# Substitutions in an antibody Fv against a Pseudomonadota restriction endonuclease

This site on a restriction endonuclease from Pseudomonadota posed a mixed chemical problem. Charged side chains, loops with exposed backbone and a largely nonpolar helical face lay close together, and one antibody Fv had to accommodate them all.

Target sequence: MPKKNTNARYRTEAFERQNGRCIYCDAQMWLGGALAQRAFGEAHGIRPRAARAFKATAEHLVPRQNGGRTDRDNIAAACRLCNMRRHRRKWQLTPEQFRAHVQRRLAAGRWR

Starting Fv: VH: QVQLQESGPGLVAPSQSLSITCTVSGFSLTTYNVNWVRQPPGKGLEWLGMINYKGSTYYNSALKSRLSISKDNSKSQVFLKMNSLHTDDTARYYCARKGYGQLAYWGQGTTVTVSS VL: DIVLTQSPASLSASVGETVTITCRASGNVGVWLAWYQQKQGKSPQLLVYYILVLADGVPSRFSGSGSGTQYSLKINSLQPDDFGSYYCQHNYRFPLTFGGGTKLEIK

Backbone model:
């Protein structure tokens, strides 16, 4: 099977066992296509484009550049925004450190 | 193919204990959570609890004092135990797994009648 | 606890009619409001998730809608296979709760 399907499979497994919530920000996430995105936007009072930030993504807990592999123990589900922001940092935080960072920013109203 | 199947005692006397086994296939209990739901005859659905992939349990608070959920990952089995049965506990008992973030996969259910 | 209040409790309709079942939530459930169909003697089957997305294999004559705390399931052009019971359900937080159900009977 293609390796991209492995990421999606492990992301979906993580999504289900996390009860659909991001491991960093705890926000409700969505999976699927354009219809799911619109449904999420309507339900949460945000525009469909803004709902993209809440799409569930495959989160490598140990990043690939640090030797992390694509396996079930290293893949969690995180919303697109949290995943993107963690992996664009110059100094990558551990999952626990990044969660604490995200939670502090959310409490200050400065994450989204 | 994801499947869940419940097996229980059928008839149980009041004040005694109920034990139901959910046998799963097509997925691992180390990867997915399993939920329990019951339905009294002619009535609606009531969520009882969930055991997560790590073995942590969450219960409906109204029933928590009488419920115990456990599992054996190697046998692909989840267990529901309920103590101090009343006739009101007569119901069809289901195990279910999530898909699409919802309870998408259900067993056939097993009927338990609590009667003298 | 989030209470889901479903109406009507029972409904009689003829083949070919359009019916609407409603579900009101006592609190915010976000996008995770689902509908289930349960035929006599069978287990519940997921019909709609994310308020409006049809589960695999569900005919397009079914549709879900809703906003705020009010949700609806609509069945256009009712078929004989459609009668049974219908439940709304949320997966927003524990405990998971179901609506009281709507029994759909043929006239």
């Amino acid at each position: 099977m293609p390796k991209k399907n492995t990421n999606a499979r492990y992301r979906t497994e993580a999504f289900e066992r996390q009860n659909g919530r991001c491991i960093y920000c705890d926000a409700q996430m969505w999976l699927g296509g354009a219809l799911a995105q619109r449904a999420f936007g309507e339900a949460h009072g945000i525009r469909p484009r803004a709902a993209r930030a809440f799409k569930a993504t495959a989160e490598h807990l140990v990043p690939r550049q640090n030797g992390g592999r694509t396996d079930r123990d290293n893949i969690a589900a995180a919303c697109r925004l949290c995943n993107m922001r963690r992996h664009r940092r110059k100094w990558q935080l551990t999952p626990e450190q990044f969660r604490a960072h995200v939670q502090r920013r959310l409490a200050a109203g400065r994450w989204r | 193919q994801v499947q869940l199947q419940e097996s229980g005692p059928g008839l149980v006397a009041p004040s005694q204990s109920l034990s139901i086994t959910c046998t799963v296939s097509g997925f691992s209990l180390t990867t997915y959570n399993v939920n329990w739901v019951r339905q009294p005859p002619g009535k609606g659905l009531e969520w009882l609890g969930m055991i997560n992939y790590k073995g942590s349990t969450y219960y409906n608070s109204a029933l928590k004092s009488r419920l115990s959920i456990s599992k054996d990952n190697s046998k692909s089995q989840v267990f529901l135990k309920m103590n101090s049965l009343h006739t009101d506990d007569t119901a069809r008992y289901y195990c279910a797994r999530k898909g699409y973030g919802q309870l998408a996969y259900w067993g056939q259910g097993t009927t338990v009648t609590v009667s003298s | 606890d989030i209470v889901l209040t479903q109406s009507p409790a029972s409904l009689s309709a003829s083949v070919g009619e359009t019916v609407t079942i409603t579900c009101r939530a006592s609190g915010n459930v976000g996008v995770w409001l689902a509908w289930y169909q349960q035929k006599q003697g069978k287990s519940p089957q997921l019909l709609v998730y994310y308020i409006l997305v049809l589960a695999d294999g569900v005919p397009s004559r079914f549709s879900g809608s809703g906003s705020g705390t009010q949700y609806s399931l609509k069945i256009n052009s009712l078929q004989p296979d459609d009668f049974g019971s219908y439940y709304c359900q949320h997966n927003y937080r524990f405990p998971l709760t179901f609506g009281g159900g709507t029994k759909l009977e043929i006239k």

The structures were models, so every binding effect here should be read as a prediction. A script chose each substitution, which was judged against the incumbent, the best design so far. Numbering runs sequentially along each chain.

## Step 1: heavy-chain Q102N

Heavy-chain Gln102 in CDR-H3, which had no stable target contact, was shortened to asparagine. The change was predicted to be strongly deleterious. Asn102 made no stable contact either, leaving the loss unexplained.

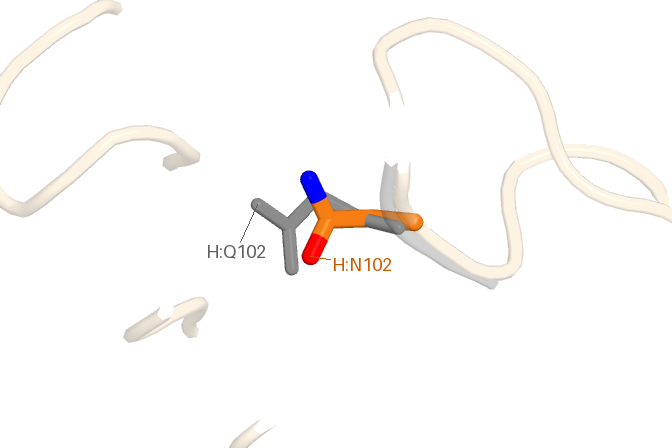
Heavy-chain Q102N, with the old side chain gray and the new one orange; target residues, blue in other close-ups, are too distant to appear. The close-ups each come from a single predicted structure, whose polar contacts are dashed; the text counts only contacts that most of the models share.

## Step 2: light-chain F94R

Arginine replaced light-chain Phe94, a CDR-L3 residue that grazed target Asn19. The predicted effect was neutral, and the incumbent stayed. Arg94 also only brushed Asn19, suggesting a peripheral position.

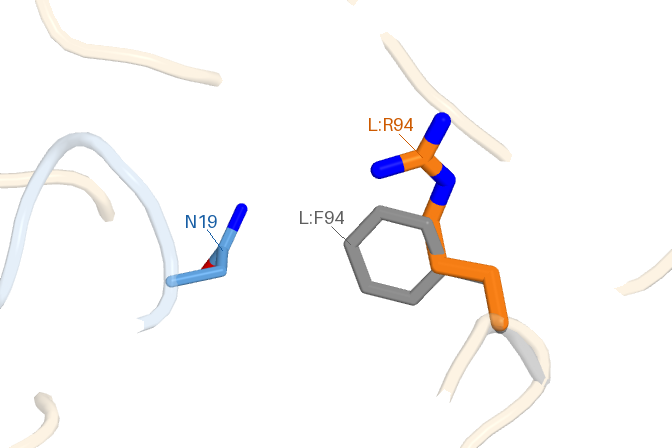
Light-chain F94R beside target Asn19.

## Step 3: light-chain Y92D

Light-chain Tyr92 in CDR-L3 packed against target Gln28 and hydrogen-bonded through its backbone to target Arg21. Aspartate here was predicted to be beneficial, and this design became the incumbent.

Asp92 kept the backbone bond, formed a salt bridge with Arg21 and hydrogen-bonded to Gln28. A carboxylate probably suited these polar partners better than a ring did. Elsewhere, backbone hydrogen bonds appeared from heavy-chain Thr31 to target Arg17 and from light-chain Val29 to Gln28, while heavy-chain Asn33 stopped packing against Arg17.

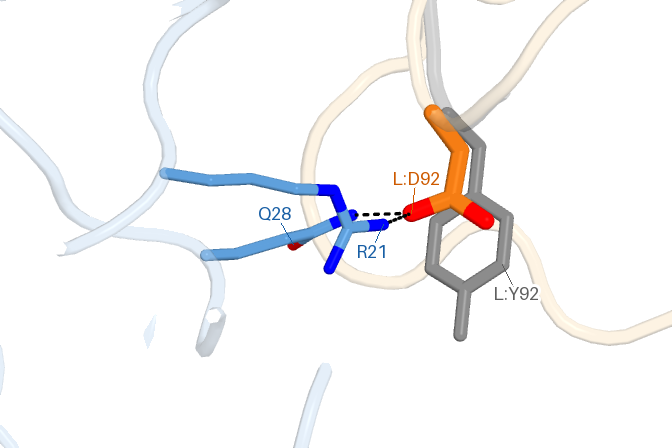
Light-chain Y92D with target Arg21 and Gln28.

## Step 4: light-chain G30N

Light-chain Gly30 in CDR-L1, in marginal contact with target Gln28, Ala43 and His44, became asparagine. A strongly deleterious effect was predicted. Asn30 packed against His44, but light-chain Val29 and Val31 lost their backbone hydrogen bonds to Gln28. The added side chain may have displaced the loop.

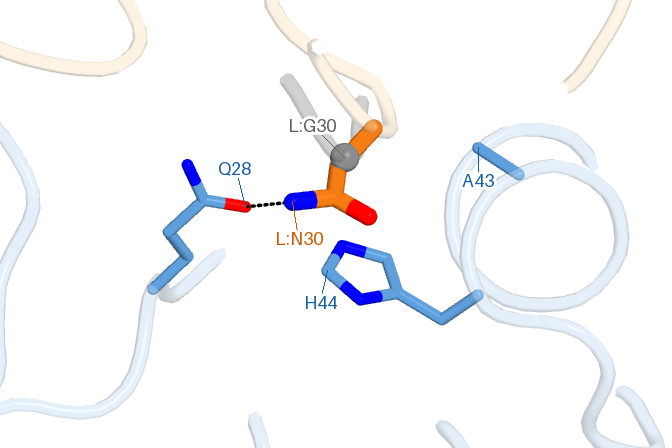
Light-chain G30N near target Gln28, Ala43 and His44.

## Step 5: light-chain D92M

Methionine replaced light-chain Asp92, which bonded to target Arg21 and Gln28. This was predicted to be deleterious. Met92 retained only the backbone bond to Arg21, supporting the inference that the carboxylate's salt bridge and hydrogen bond mattered.

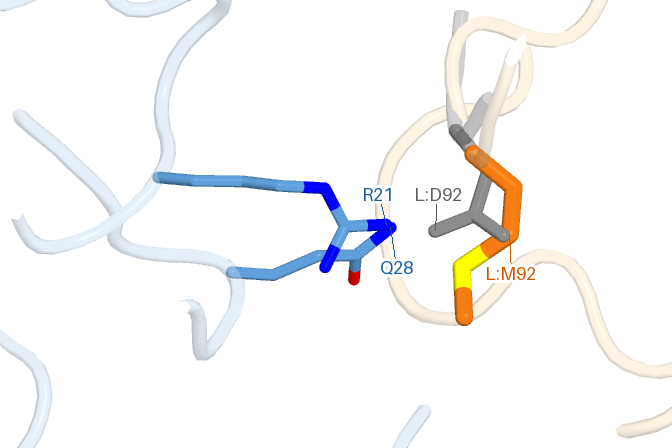
Light-chain D92M with target Arg21 and Gln28.

## Step 6: heavy-chain T31V

Heavy-chain Thr31 in CDR-H1 lay against target Glu13 and Arg72, with a backbone hydrogen bond to target Arg17. Swapping it for valine was predicted to be neutral and was not carried forward. The similarly shaped Val31 preserved the packing. The backbone bond disappeared, perhaps offset by renewed packing of heavy-chain Asn33 against Arg17.

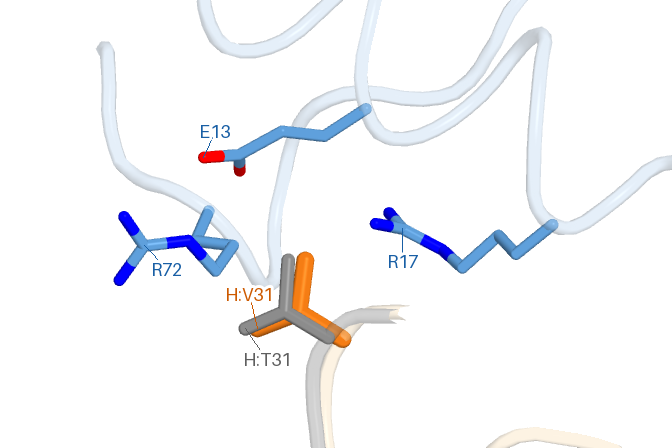
Heavy-chain T31V among target Glu13, Arg17 and Arg72.

## Step 7: heavy-chain N33S

Heavy-chain Asn33 in CDR-H1 hydrogen-bonded to the backbone of target Arg17. Its replacement by serine was predicted to be strongly deleterious. Ser33 held no lasting contact, probably because it was too short. Heavy-chain Thr31 and light-chain Asp92 also lost their backbone bonds to the target, although light-chain Ile51 gained packing against target Ala43.

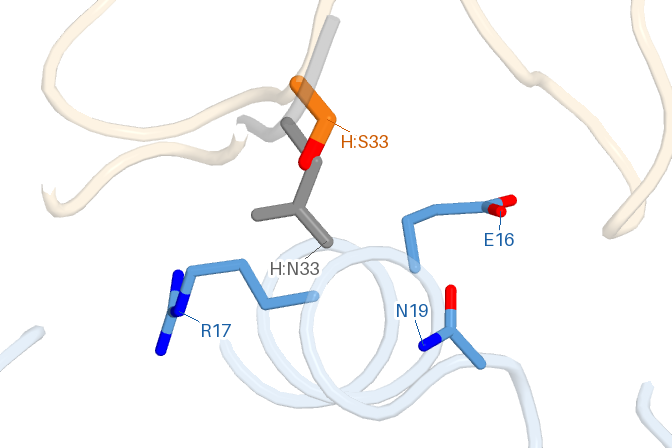
Heavy-chain N33S near target Glu16, Arg17 and Asn19.

## Step 8: light-chain V31T

Threonine replaced light-chain Val31 in CDR-L1, which rested on target Ala39, Phe40 and Ala43 and bonded through its backbone to target Gln28. The prediction was deleterious. Thr31 gained a hydrogen bond to target His44 but gave up the Ala43 packing. A hydroxyl was apparently a poor trade for a methyl on this nonpolar face.

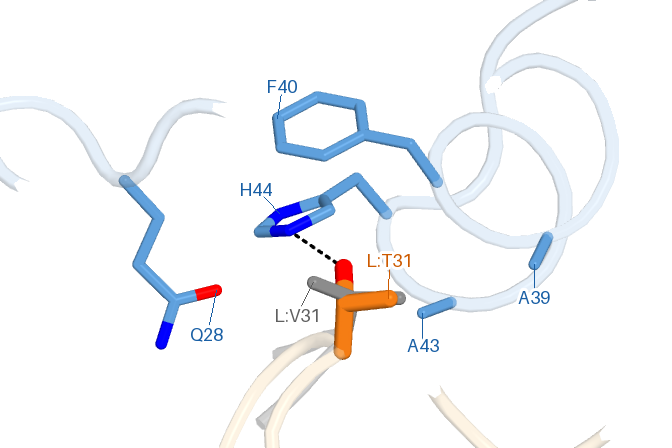
Light-chain V31T with target Gln28, Ala39, Phe40, Ala43 and His44.

## Step 9: light-chain G30E

Light-chain Gly30, lightly touching target Gln28, Ala43 and His44, was changed to glutamate. This was predicted to be strongly deleterious. Glu30 hydrogen-bonded to Gln28, but light-chain Val29 and Asp92 lost backbone bonds, and light-chain Val31 left target Ala39. As with asparagine, a new contact came at the neighbors' expense, suggesting that the loop needed glycine's small size or backbone freedom.

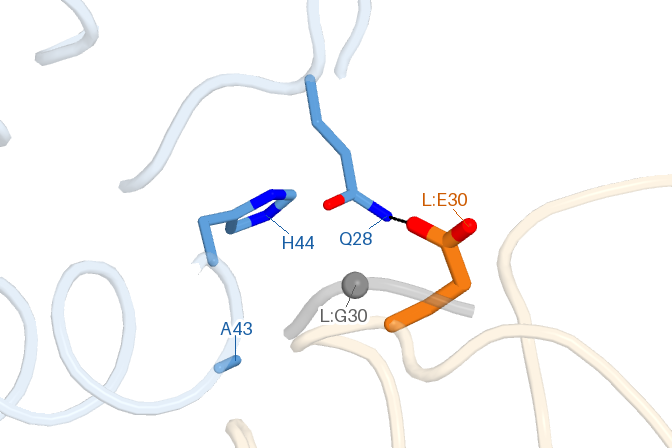
Light-chain G30E near target Gln28, Ala43 and His44.

## Step 10: heavy-chain G99A

Heavy-chain Gly99 in CDR-H3, which skimmed target Glu16, became alanine. With a neutral prediction, the incumbent stood. Ala99 made the same faint contact, so there seemed to be room for a methyl but nothing to gain from it.

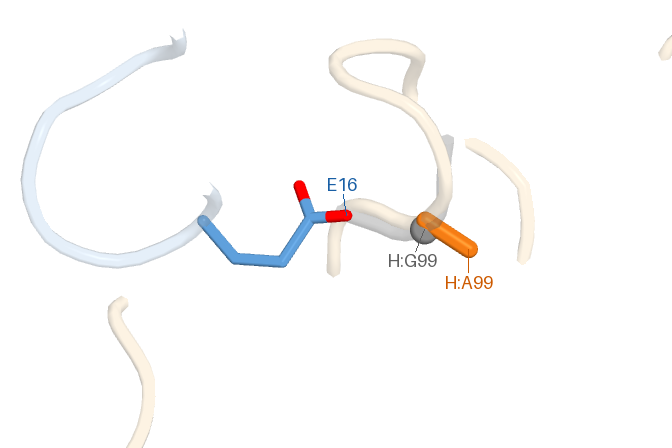
Heavy-chain G99A beside target Glu16.

## Step 11: heavy-chain Y32D

Aspartate replaced heavy-chain Tyr32, whose ring in CDR-H1 packed against target Glu13 and Glu16. The substitution was predicted to be strongly deleterious. Asp32 had no persistent contact. The likely costs were lost packing and a negative charge near the glutamates, the reverse of the charge pairing in step 3.

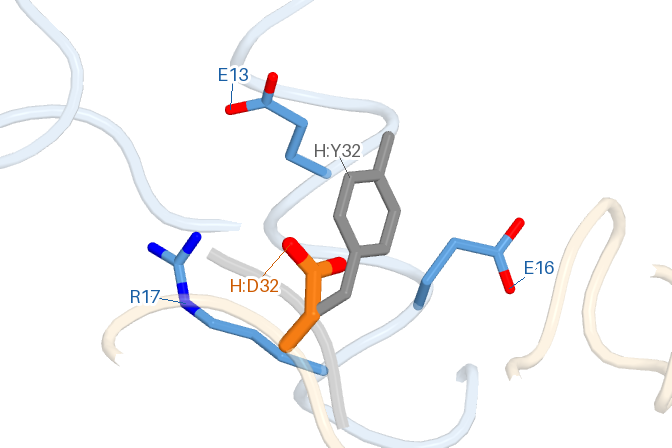
Heavy-chain Y32D near target Glu13, Glu16 and Arg17.

## Step 12: heavy-chain K98N

Heavy-chain Lys98 in CDR-H3 hydrogen-bonded to target Asn19. Asparagine in its place was predicted to be neutral and was not retained. Asn98 packed against target Glu16 instead, and light-chain Ile51 met target Ala43. The lysine's bond was apparently replaceable.

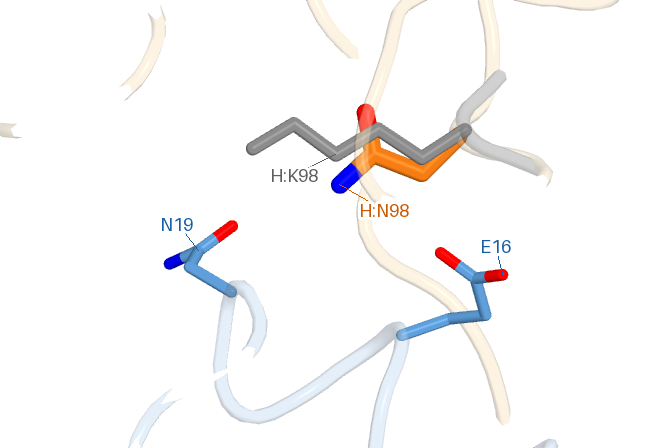
Heavy-chain K98N with target Glu16 and Asn19.

## Step 13: light-chain Y50I

Light-chain Tyr50 in CDR-L2 packed against target Trp30 and Ala36 and hydrogen-bonded to the backbone of target Leu31. For isoleucine, the predicted effect was strongly deleterious. Ile50 reached only Ala36, and light-chain Val31 lost its packing against target Ala39. Hydrophobicity alone seemed unable to replace the ring and hydroxyl.

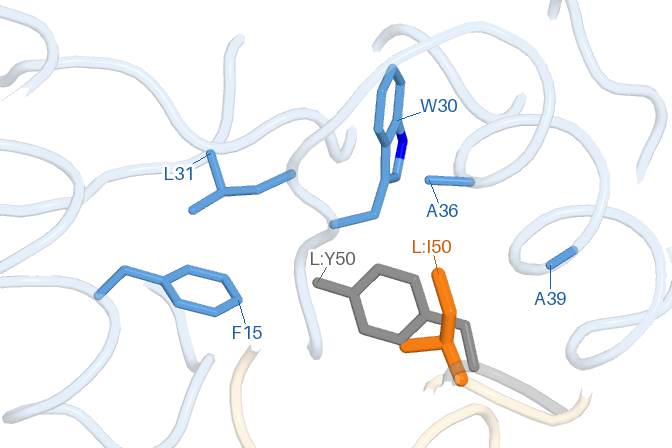
Light-chain Y50I among target Phe15, Trp30, Leu31, Ala36 and Ala39.

## Step 14: heavy-chain Y100S

Serine replaced heavy-chain Tyr100 in CDR-H3, whose backbone hydrogen-bonded to target Glu16. The change was predicted to be deleterious. Ser100 kept that bond, so the contacts did not account for the result.

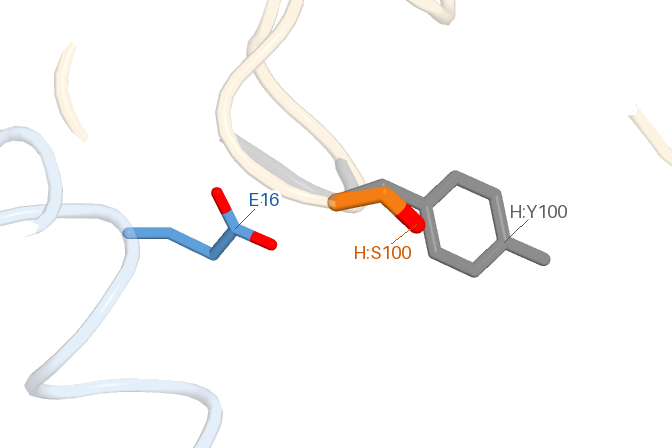
Heavy-chain Y100S beside target Glu16.

## Step 15: light-chain W32Y

Light-chain Trp32 in CDR-L1 packed against target Phe15, Gly20 and Gln28 and hydrogen-bonded to Gln28. Tyrosine was predicted to be beneficial and joined Asp92 in the new incumbent.

Tyr32 gave up the Phe15 contact and the Gln28 bond but still packed against Gly20 and Gln28. It also hydrogen-bonded to the backbones of target Gly20 and Met29. The smaller ring probably placed its hydroxyl where it could satisfy exposed peptide groups.

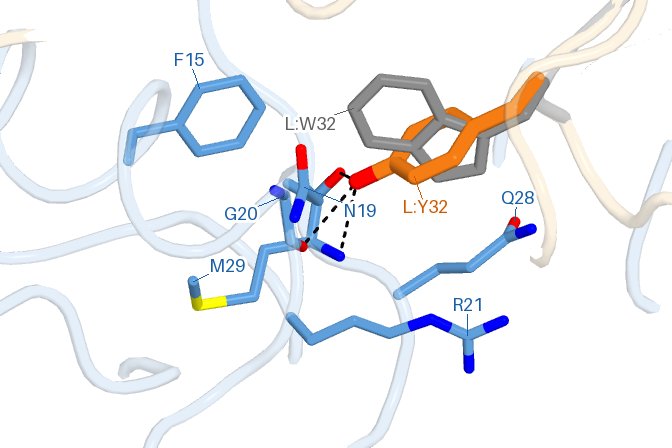
Light-chain W32Y among target Phe15, Asn19, Gly20, Arg21, Gln28 and Met29.

## Step 16: light-chain Y50A

Light-chain Tyr50, in contact with target Trp30, Leu31 and Ala36, was cut back to alanine. This was predicted to be strongly deleterious. Ala50 merely grazed target Ala39, and new packing of light-chain Tyr32 against target Phe15 did not compensate. Like isoleucine, alanine lost both the Trp30 packing and the Leu31 bond, so their separate contributions remained unknown.

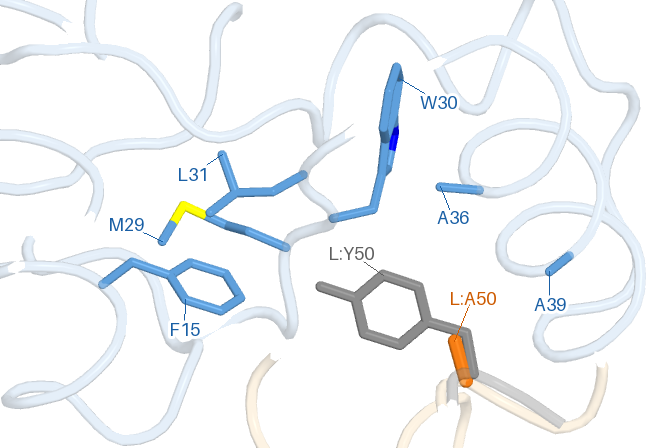
Light-chain Y50A among target Phe15, Met29, Trp30, Leu31, Ala36 and Ala39.

## The final design and what the target wants

The best design carried light-chain Y92D+W32Y. It was predicted to be far better than the starting Fv, with a confidently modeled interface.

Final Fv: VH: QVQLQESGPGLVAPSQSLSITCTVSGFSLTTYNVNWVRQPPGKGLEWLGMINYKGSTYYNSALKSRLSISKDNSKSQVFLKMNSLHTDDTARYYCARKGYGQLAYWGQGTTVTVSS VL: DIVLTQSPASLSASVGETVTITCRASGNVGVYLAWYQQKQGKSPQLLVYYILVLADGVPSRFSGSGSGTQYSLKINSLQPDDFGSYYCQHNDRFPLTFGGGTKLEIK

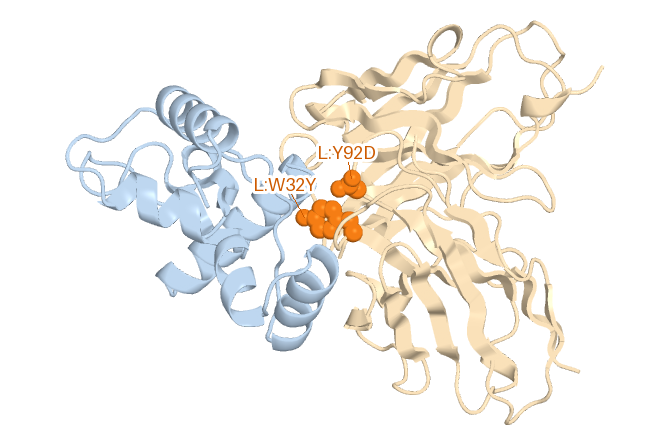
The final complex, with the target pale blue, the Fv pale orange and the substituted side chains as orange spheres.

On the light chain, the predictions favored an acid at position 92, facing target Arg21 and Gln28. They favored tyrosine at 32 and 50, where a ring could pack while its hydroxyl reached target backbone. Nonpolar valine suited position 31, against the target's Ala39–Ala43 helical face, and glycine suited position 30. Light-chain Leu52 and Val53 also covered that helix near target Leu35 but went untested.

On the heavy chain, the predictions favored Tyr32 against target Glu13 and Glu16, and Asn33 reaching the backbone of target Arg17. Heavy-chain Tyr100 and Gln102 were worth keeping, though their contacts did not show why. Heavy-chain positions 31, 98 and 99 and light-chain position 94 tolerated the substitutions tried.

The models argued against placing an acid beside the target's glutamates, adding bulk at light-chain Gly30, putting a polar group on the nonpolar helical face, or shortening side chains that reached target backbone without preserving that reach.